The binder covered a patch built mostly from neighbouring loops of the target, a DUF3060 domain-containing protein from Mycobacteriaceae. These loops displayed valines and a phenylalanine among glycines, small polar residues and a few charged side chains, with a short stretch of strand at one edge. All structures and outcomes described here came from computation, and none was measured in an experiment.

Target sequence: MPPGSTFSVSGTHKQVAVYCDECSVNVSGVSNTVEILGNCDTLTVSGVENAVTVDTAVKIGVSGFDNRVTYHSGEPDVSKSGNNNTVQQG

Starting binder: SNNGPGFNFPLTEKDKEDALRIFLRVLKNVDPKNKEAVREIGEKLEEVRKEFEASGVSFEGDPLYEEFMALYEKIMSN

This is the structural model for those sequences.
């Protein structure tokens, strides 16, 4: 998997696990559950009711509604907009 | 080496109905005086609709989509 790859997760009620090495991940759609293992460069979450976890990320952007993002470690640069979105360390 | 990132499964009619039910709930729960949020909900559904259309699943004629649009227009016209 080349560094800098871009992955997109879309659809409804999908459960996805991805291994990331300085990749970009885009999560959209509705009620997706996404686990990102490794070190993400840019994580972008939009849509409605997506649940995303990531080990680390350089940048995390969240928009849309009722999305929940958890990062396990690091100090990502977080940009949050929209309604009832959560970005937290866990 | 991944189990799904960047890999799209075919969207189904059931997926569409599930998404529409969620959008209706979200629209019904937002403060209708917050027109910016209501507009964003509409824009997000349009993005989702385009994804379904690209996969061959149309929103045209769907009663849940019509219900969403009627409520959206009612809120935005106030």
């Amino acid at each position: 998997m080349p560094p800098g790859s871009t992955f997109s997760v879309s659809g409804t009620h999908k459960q996805v696990a991805v291994y990331c090495d300085e990749c970009s991940v885009n999560v959209s759609g509705v009620s997706n559950t996404v686990e990102i293992l490794g070190n993400c460069d840019t994580l972008t979450v939009s849509g409605v009711e997506n649940a995303v976890t990531v080990d680390t990320a350089v940048k995390i952007g969240v928009s849309g509604f009722d999305n929940r993002v958890t990062y396990h470690s690091g100090e990502p640069d977080v940009s949050k907009s929209g309604n009832n979105n959560t970005v937290q360390q866990g | 080496s991944n189990n799904g990132p960047g890999f799209n499964f075919p969207l189904t009619e059931k997926d569409k109905e599930d998404a529409l039910r969620i959008f209706l709930r979200v629209l019904k729960n937002v403060d209708p005086k917050n027109k910016e949020a209501v507009r964003e909900i509409g824009e997000k559904l349009e993005e989702v609709r385009k994804e379904f259309e690209a996969s061959g699943v149309s929103f045209e004629g769907d009663p849940l989509y019509e219900e969403f649009m009627a409520l959206y227009e009612k809120i935005m016209s106030n």

The starting binder met this surface with two helices. From the first, I22 lay against target E49, F23 against target V30 and V48, and V26 against target F65, while R25 formed salt bridges with target E49 and D66. From the second, A37, E40 and I41 gathered around target F65. In the binder's N-terminal loop, P5 rested on target V18. Each variant was compared with its parent, the best design up to that point.

The first swap, F9K, replaced a loop phenylalanine that had no consistent contact with the target. Predicted binding was weaker. The variant could not be placed reliably on the target, so the cause is unclear.

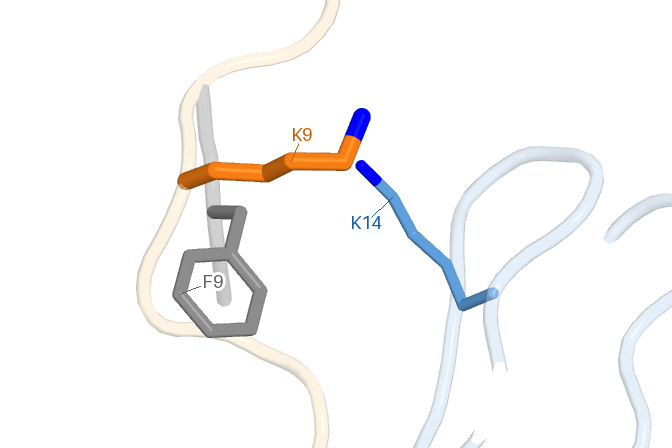
F9K near target K14, with the variant laid onto the parent's pose, the old side chain in gray, the new one in orange and the target in blue. These views use one predicted model apiece and draw its polar contacts as dashes; only those that persist from model to model count as bonds in the text.

F52T changed a second-helix residue that only grazed target T12. This variant was predicted to bind worse, and it had no dependable pose. The phenylalanine may have supported the binder's own packing, which a small, β-branched threonine would do poorly.

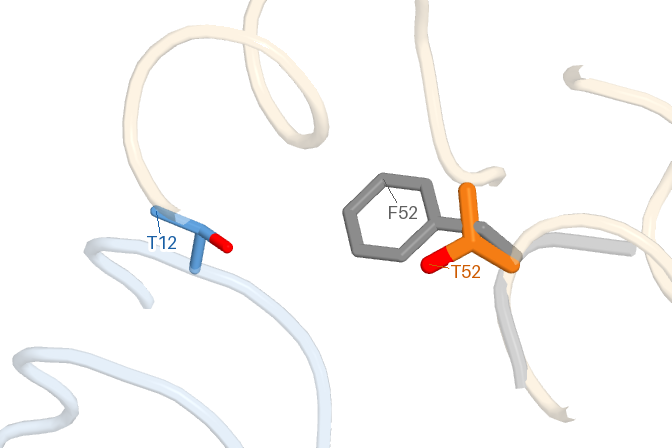
F52T beside target T12, with the variant laid onto the parent's pose.

E40Q removed the charge from a second-helix glutamate that lay against target F65. The swap was predicted to weaken binding. No trustworthy complex emerged, but since the two side chains are nearly the same size, charge or hydrogen bonding probably mattered more than shape.

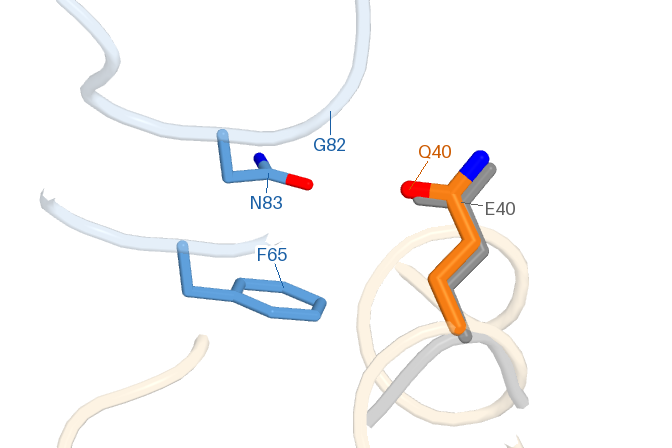
E40Q with target F65, G82 and N83, superposed on the parent's pose.

K44L, one turn further along, replaced a lysine that just brushed target S46. Predicted binding was stronger, and this variant became the parent. The leucine settled against target G47 and F65, while binder E51 gained hydrogen bonds to target S10 and the backbone of target G11. A glycine beside an aromatic ring offers a shallow, largely nonpolar surface, which likely suited leucine better than a charged lysine and may have helped seat the whole helix.

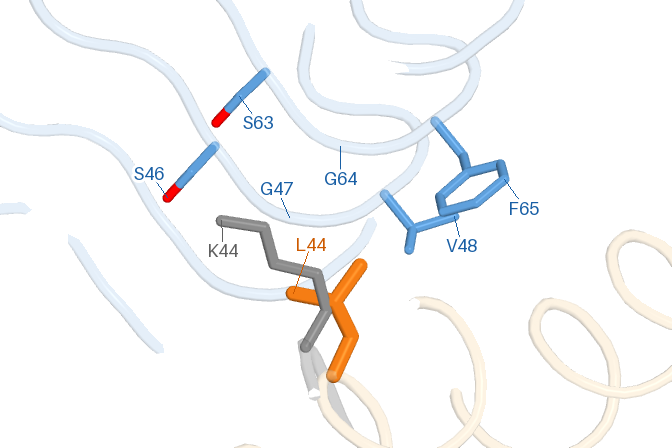
K44L among target S46, G47, V48, S63, G64 and F65.

R25H altered the first-helix arginine, which in this parent formed a salt bridge with target E49. By the model, the variant was less likely to bind. The histidine made no lasting contact with the target, presumably because it is shorter and mostly uncharged, a poor partner for that carboxylate.

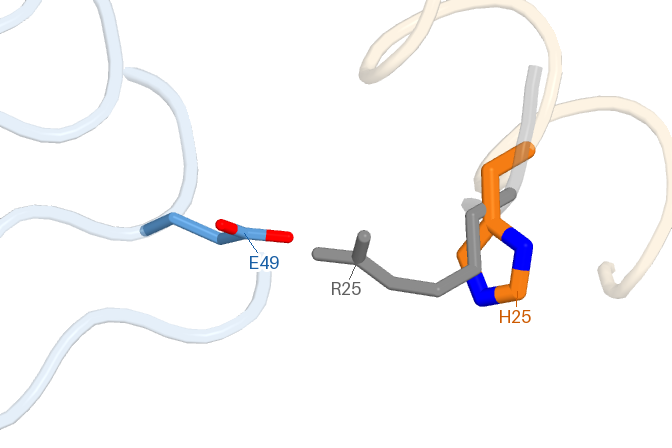
R25H opposite target E49.

R25M exchanged the same arginine, the partner of target E49, for a long, neutral side chain. Predicted binding was far weaker, and the binder's placement became uncertain. Taken with the histidine result, this suggested that the position needed a positive charge at the end of a long side chain.

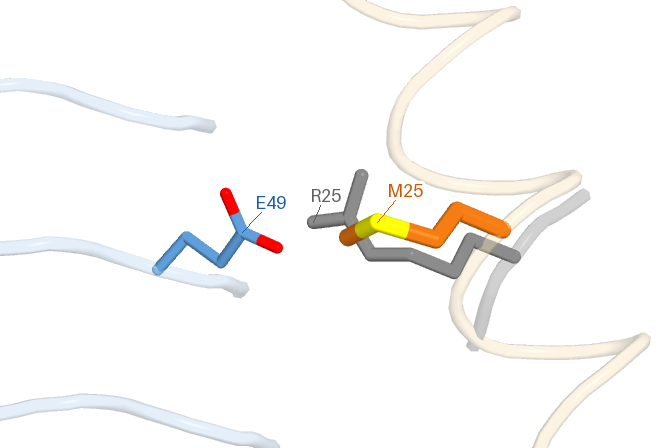
R25M opposite target E49.

I22Y put an aromatic ring into the first helix, where isoleucine had nestled against target V30, V48 and E49. The variant was predicted to bind much worse. There was no reliable pose to inspect, but a long, rigid tyrosine with a polar tip probably could not fit the space beside the target's valines.

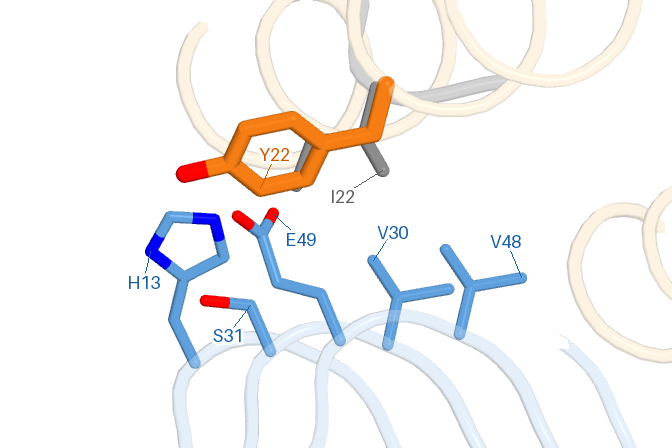
I22Y with target H13, V30, S31, V48 and E49.

A37K lengthened a small second-helix residue that touched target F65. The swap was predicted to weaken binding. The lysine only skimmed target F65, G82 and N83, and further away binder L11 lost its contact with target G11 and binder E51 its hold on target S10. A charged group may have been unwelcome beside the ring, shifting the binder enough to loosen distant contacts.

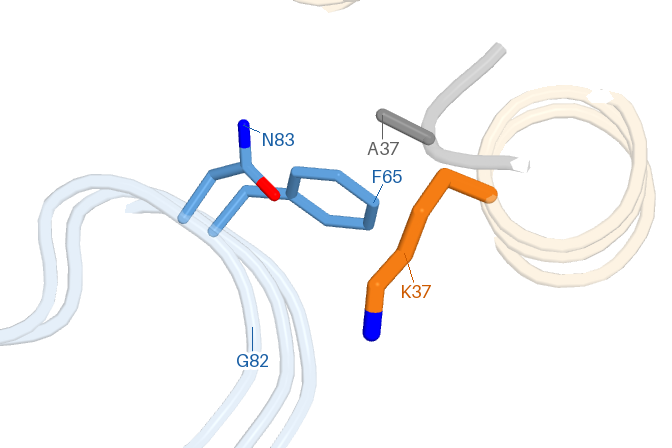
A37K beside target F65, G82 and N83.

I41L moved the branch point of another second-helix side chain lying on target F65. This variant was predicted to bind better and became the parent, carrying K44L with it. The leucine still met target F65, and binder V30, in the loop between the helices, now reached that ring too. The change of shape seems to have let the binder close more snugly around the phenylalanine.

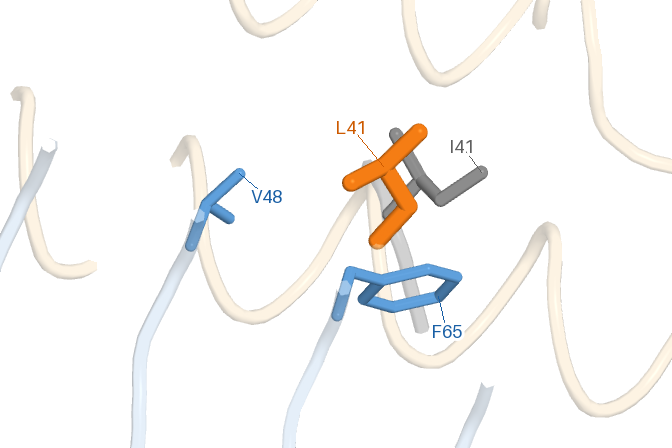
I41L with target V48 and F65.

G6P stiffened the N-terminal loop at a glycine that lightly touched target F7 and S8. Predicted binding was about the same, so the swap was not kept. The proline had no persistent contact, although binder F7 now lay against target V9 and V18, and the backbone of binder P10 hydrogen-bonded to target K14. The loop apparently could rearrange without any net benefit.

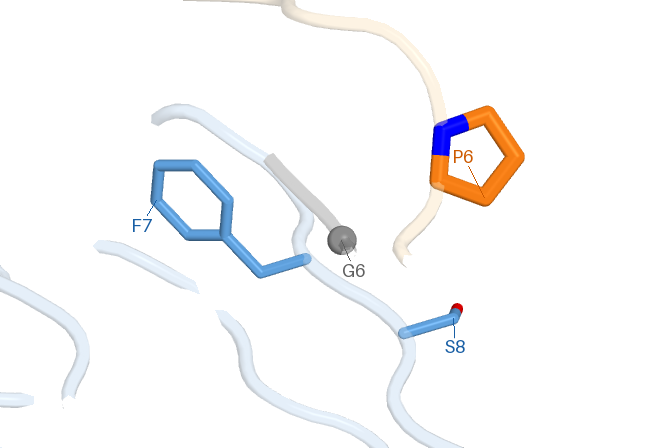
G6P near target F7 and S8.

N2L placed a hydrophobic residue near the tip of the same loop, where the asparagine had no regular partner on the target. Predicted binding was essentially unchanged, and the parent stayed. The leucine found no partner either, which probably explains the indifference.

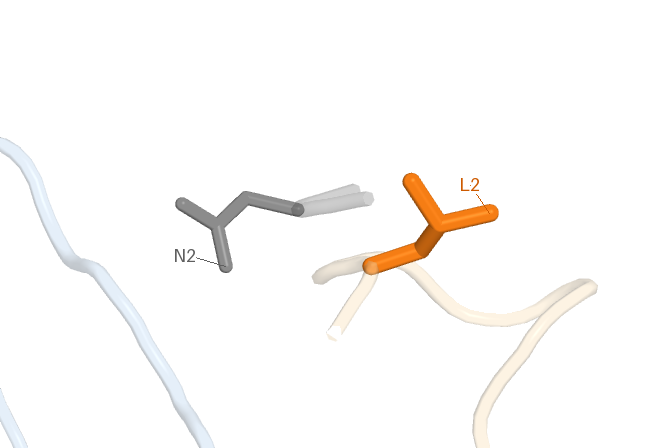
N2L with the parent laid onto the variant's pose and no target residue close enough to draw.

N29R changed an asparagine at the end of the first helix that made no stable contact with the target. The swap was predicted to strengthen binding and was carried forward. The arginine formed a salt bridge with target D66, which its length and charge likely allowed it to engage where asparagine could not. The target acids E49 and D66 now each had a binder arginine of their own.

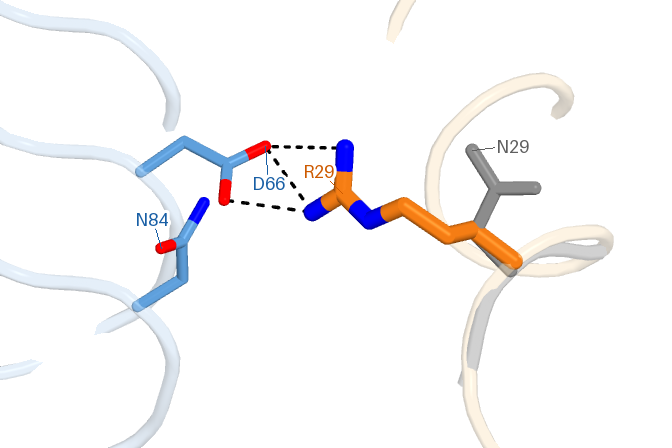
N29R with target D66 and N84.

A37W replaced the alanine on target F65 with the largest side chain available. The variant was predicted to bind about as well as the parent and was not adopted. The tryptophan lay against target F65 and N83, while binder I22 gained contact with target V48 and binder R29 a hydrogen bond to target N83. There was evidently room for bulk, but the contacts do not explain why it brought no advantage.

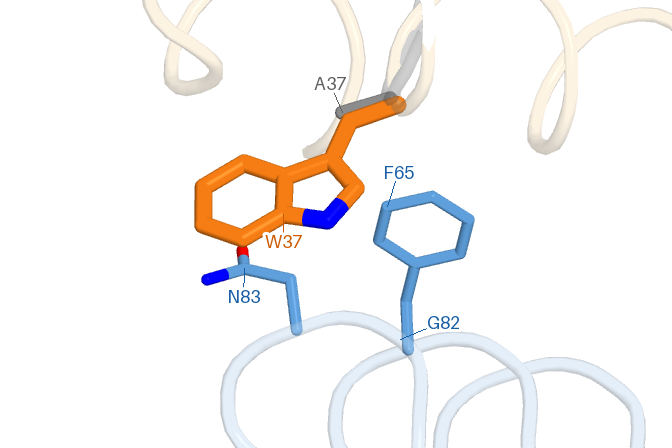
A37W beside target F65, G82 and N83.

F23W and E51Q came together. Binder F23 had covered target V30 and V48, and binder E51 had hydrogen-bonded to target S10 and the backbone of target G11. Predicted binding was much weaker. The tryptophan stayed on both valines, but the glutamine lost the hydrogen bonds and merely grazed target S10 and S28. Binder L44 shifted from target G47 to G64, binder D18 lost a hydrogen bond to target H13, and binder P5 left target F7. The larger ring may have displaced the helices, or the neutral amide may have been a poorer acceptor than the carboxylate; neither swap was tried alone.

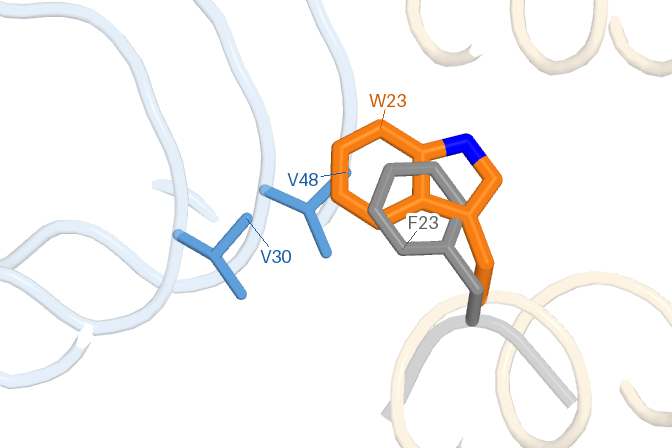
F23W against target V30 and V48.

V26M extended a first-helix valine that sat on target F65. By the model, this variant was far less likely to bind. The methionine spread across target V48, E49, F65 and D66, while binder A37 lost touch with target F65. Although it touched more of the target, the longer chain probably acted as a wedge in a space that valine already filled.

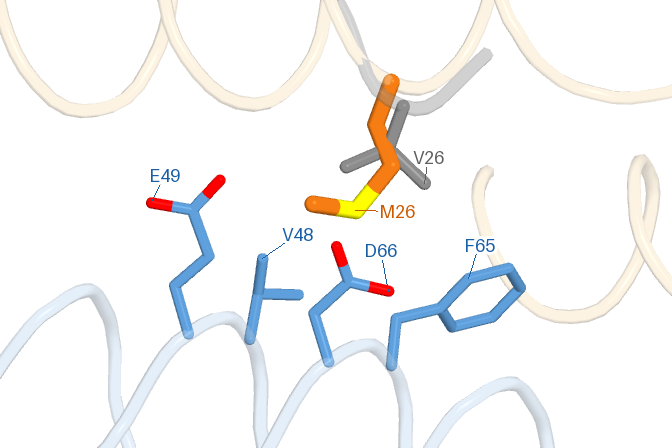
V26M among target V48, E49, F65 and D66.

V48L enlarged the binder's own V48, a second-helix residue resting on target V30. The variant was predicted to bind worse. The leucine kept that contact, but binder P5 and F9 came away from target F7 and K14, respectively. The extra bulk may have nudged the binder out of position, though the local contacts give no clear cause.

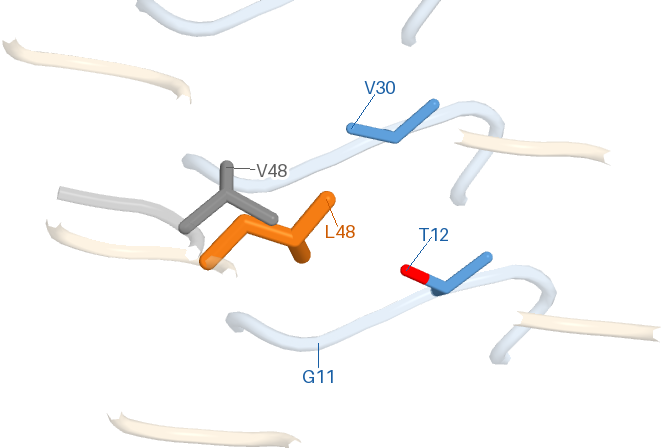
Binder swap V48L with target G11, T12 and V30.

F9K and A37L were made together, in a parent whose F9 lay against target K14 and whose A37 touched target F65. Predicted binding was stronger, and both swaps were kept. The lysine hydrogen-bonded to the backbone of target T12 and leaned on target H13, while the leucine covered target F65, G82 and N83. Binder L11 also gained contact with target T12, binder I22 met target V48, and binder R29 hydrogen-bonded to target N83, although binder P5 left target F7. Leucine may have supplied nonpolar bulk of a suitable size while lysine tethered the loop. The credit cannot be divided, because A37L was never tried alone and F9K alone had been predicted to weaken binding in a different parent.

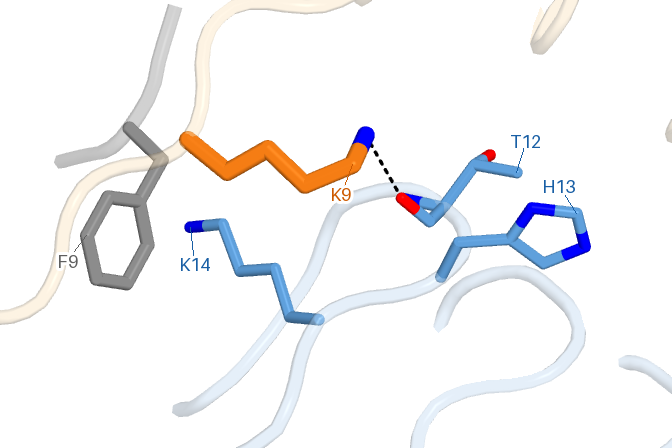
F9K with target T12, H13 and K14.

That variant, carrying F9K, N29R, A37L, I41L and K44L, was the best of the series. It was predicted to bind far better than the starting design, and its interface was modelled with confidence.

Final binder: SNNGPGFNKPLTEKDKEDALRIFLRVLKRVDPKNKELVRELGELLEEVRKEFEASGVSFEGDPLYEEFMALYEKIMSN

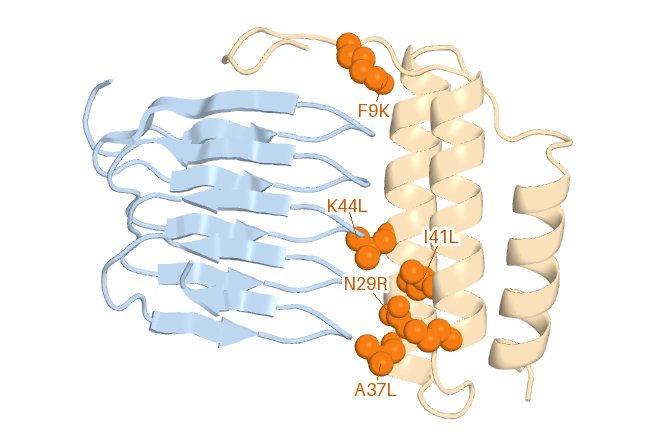
The whole final complex, with the target in pale blue, the binder in pale orange and the side chains that differ from the start as orange spheres.

Against this target, the predictions favored a close-fitting, mostly aliphatic collar around target F65, formed by binder V26, V30, L37, L41 and L44. Beside it, binder I22, F23 and V48 covered the patch made by target V30 and V48. Around this core they favored charged side chains with specific partners: arginines at binder positions 25 and 29 for target E49 and D66, glutamate at 40 for the backbone of target G64, and probably glutamate at 51 for target S10 and G11.

The predictions argued against enlarging binder positions 22, 26 and 48, removing the charge at 25 or 40, combining F23W with E51Q, and placing lysine at 37 or 44. Binder position 37 had room for a larger nonpolar residue. In the binder's N-terminal loop, the swaps at 2 and 6 made little difference, and lysine at 9 was favored only in the later parent, alongside leucine at 37.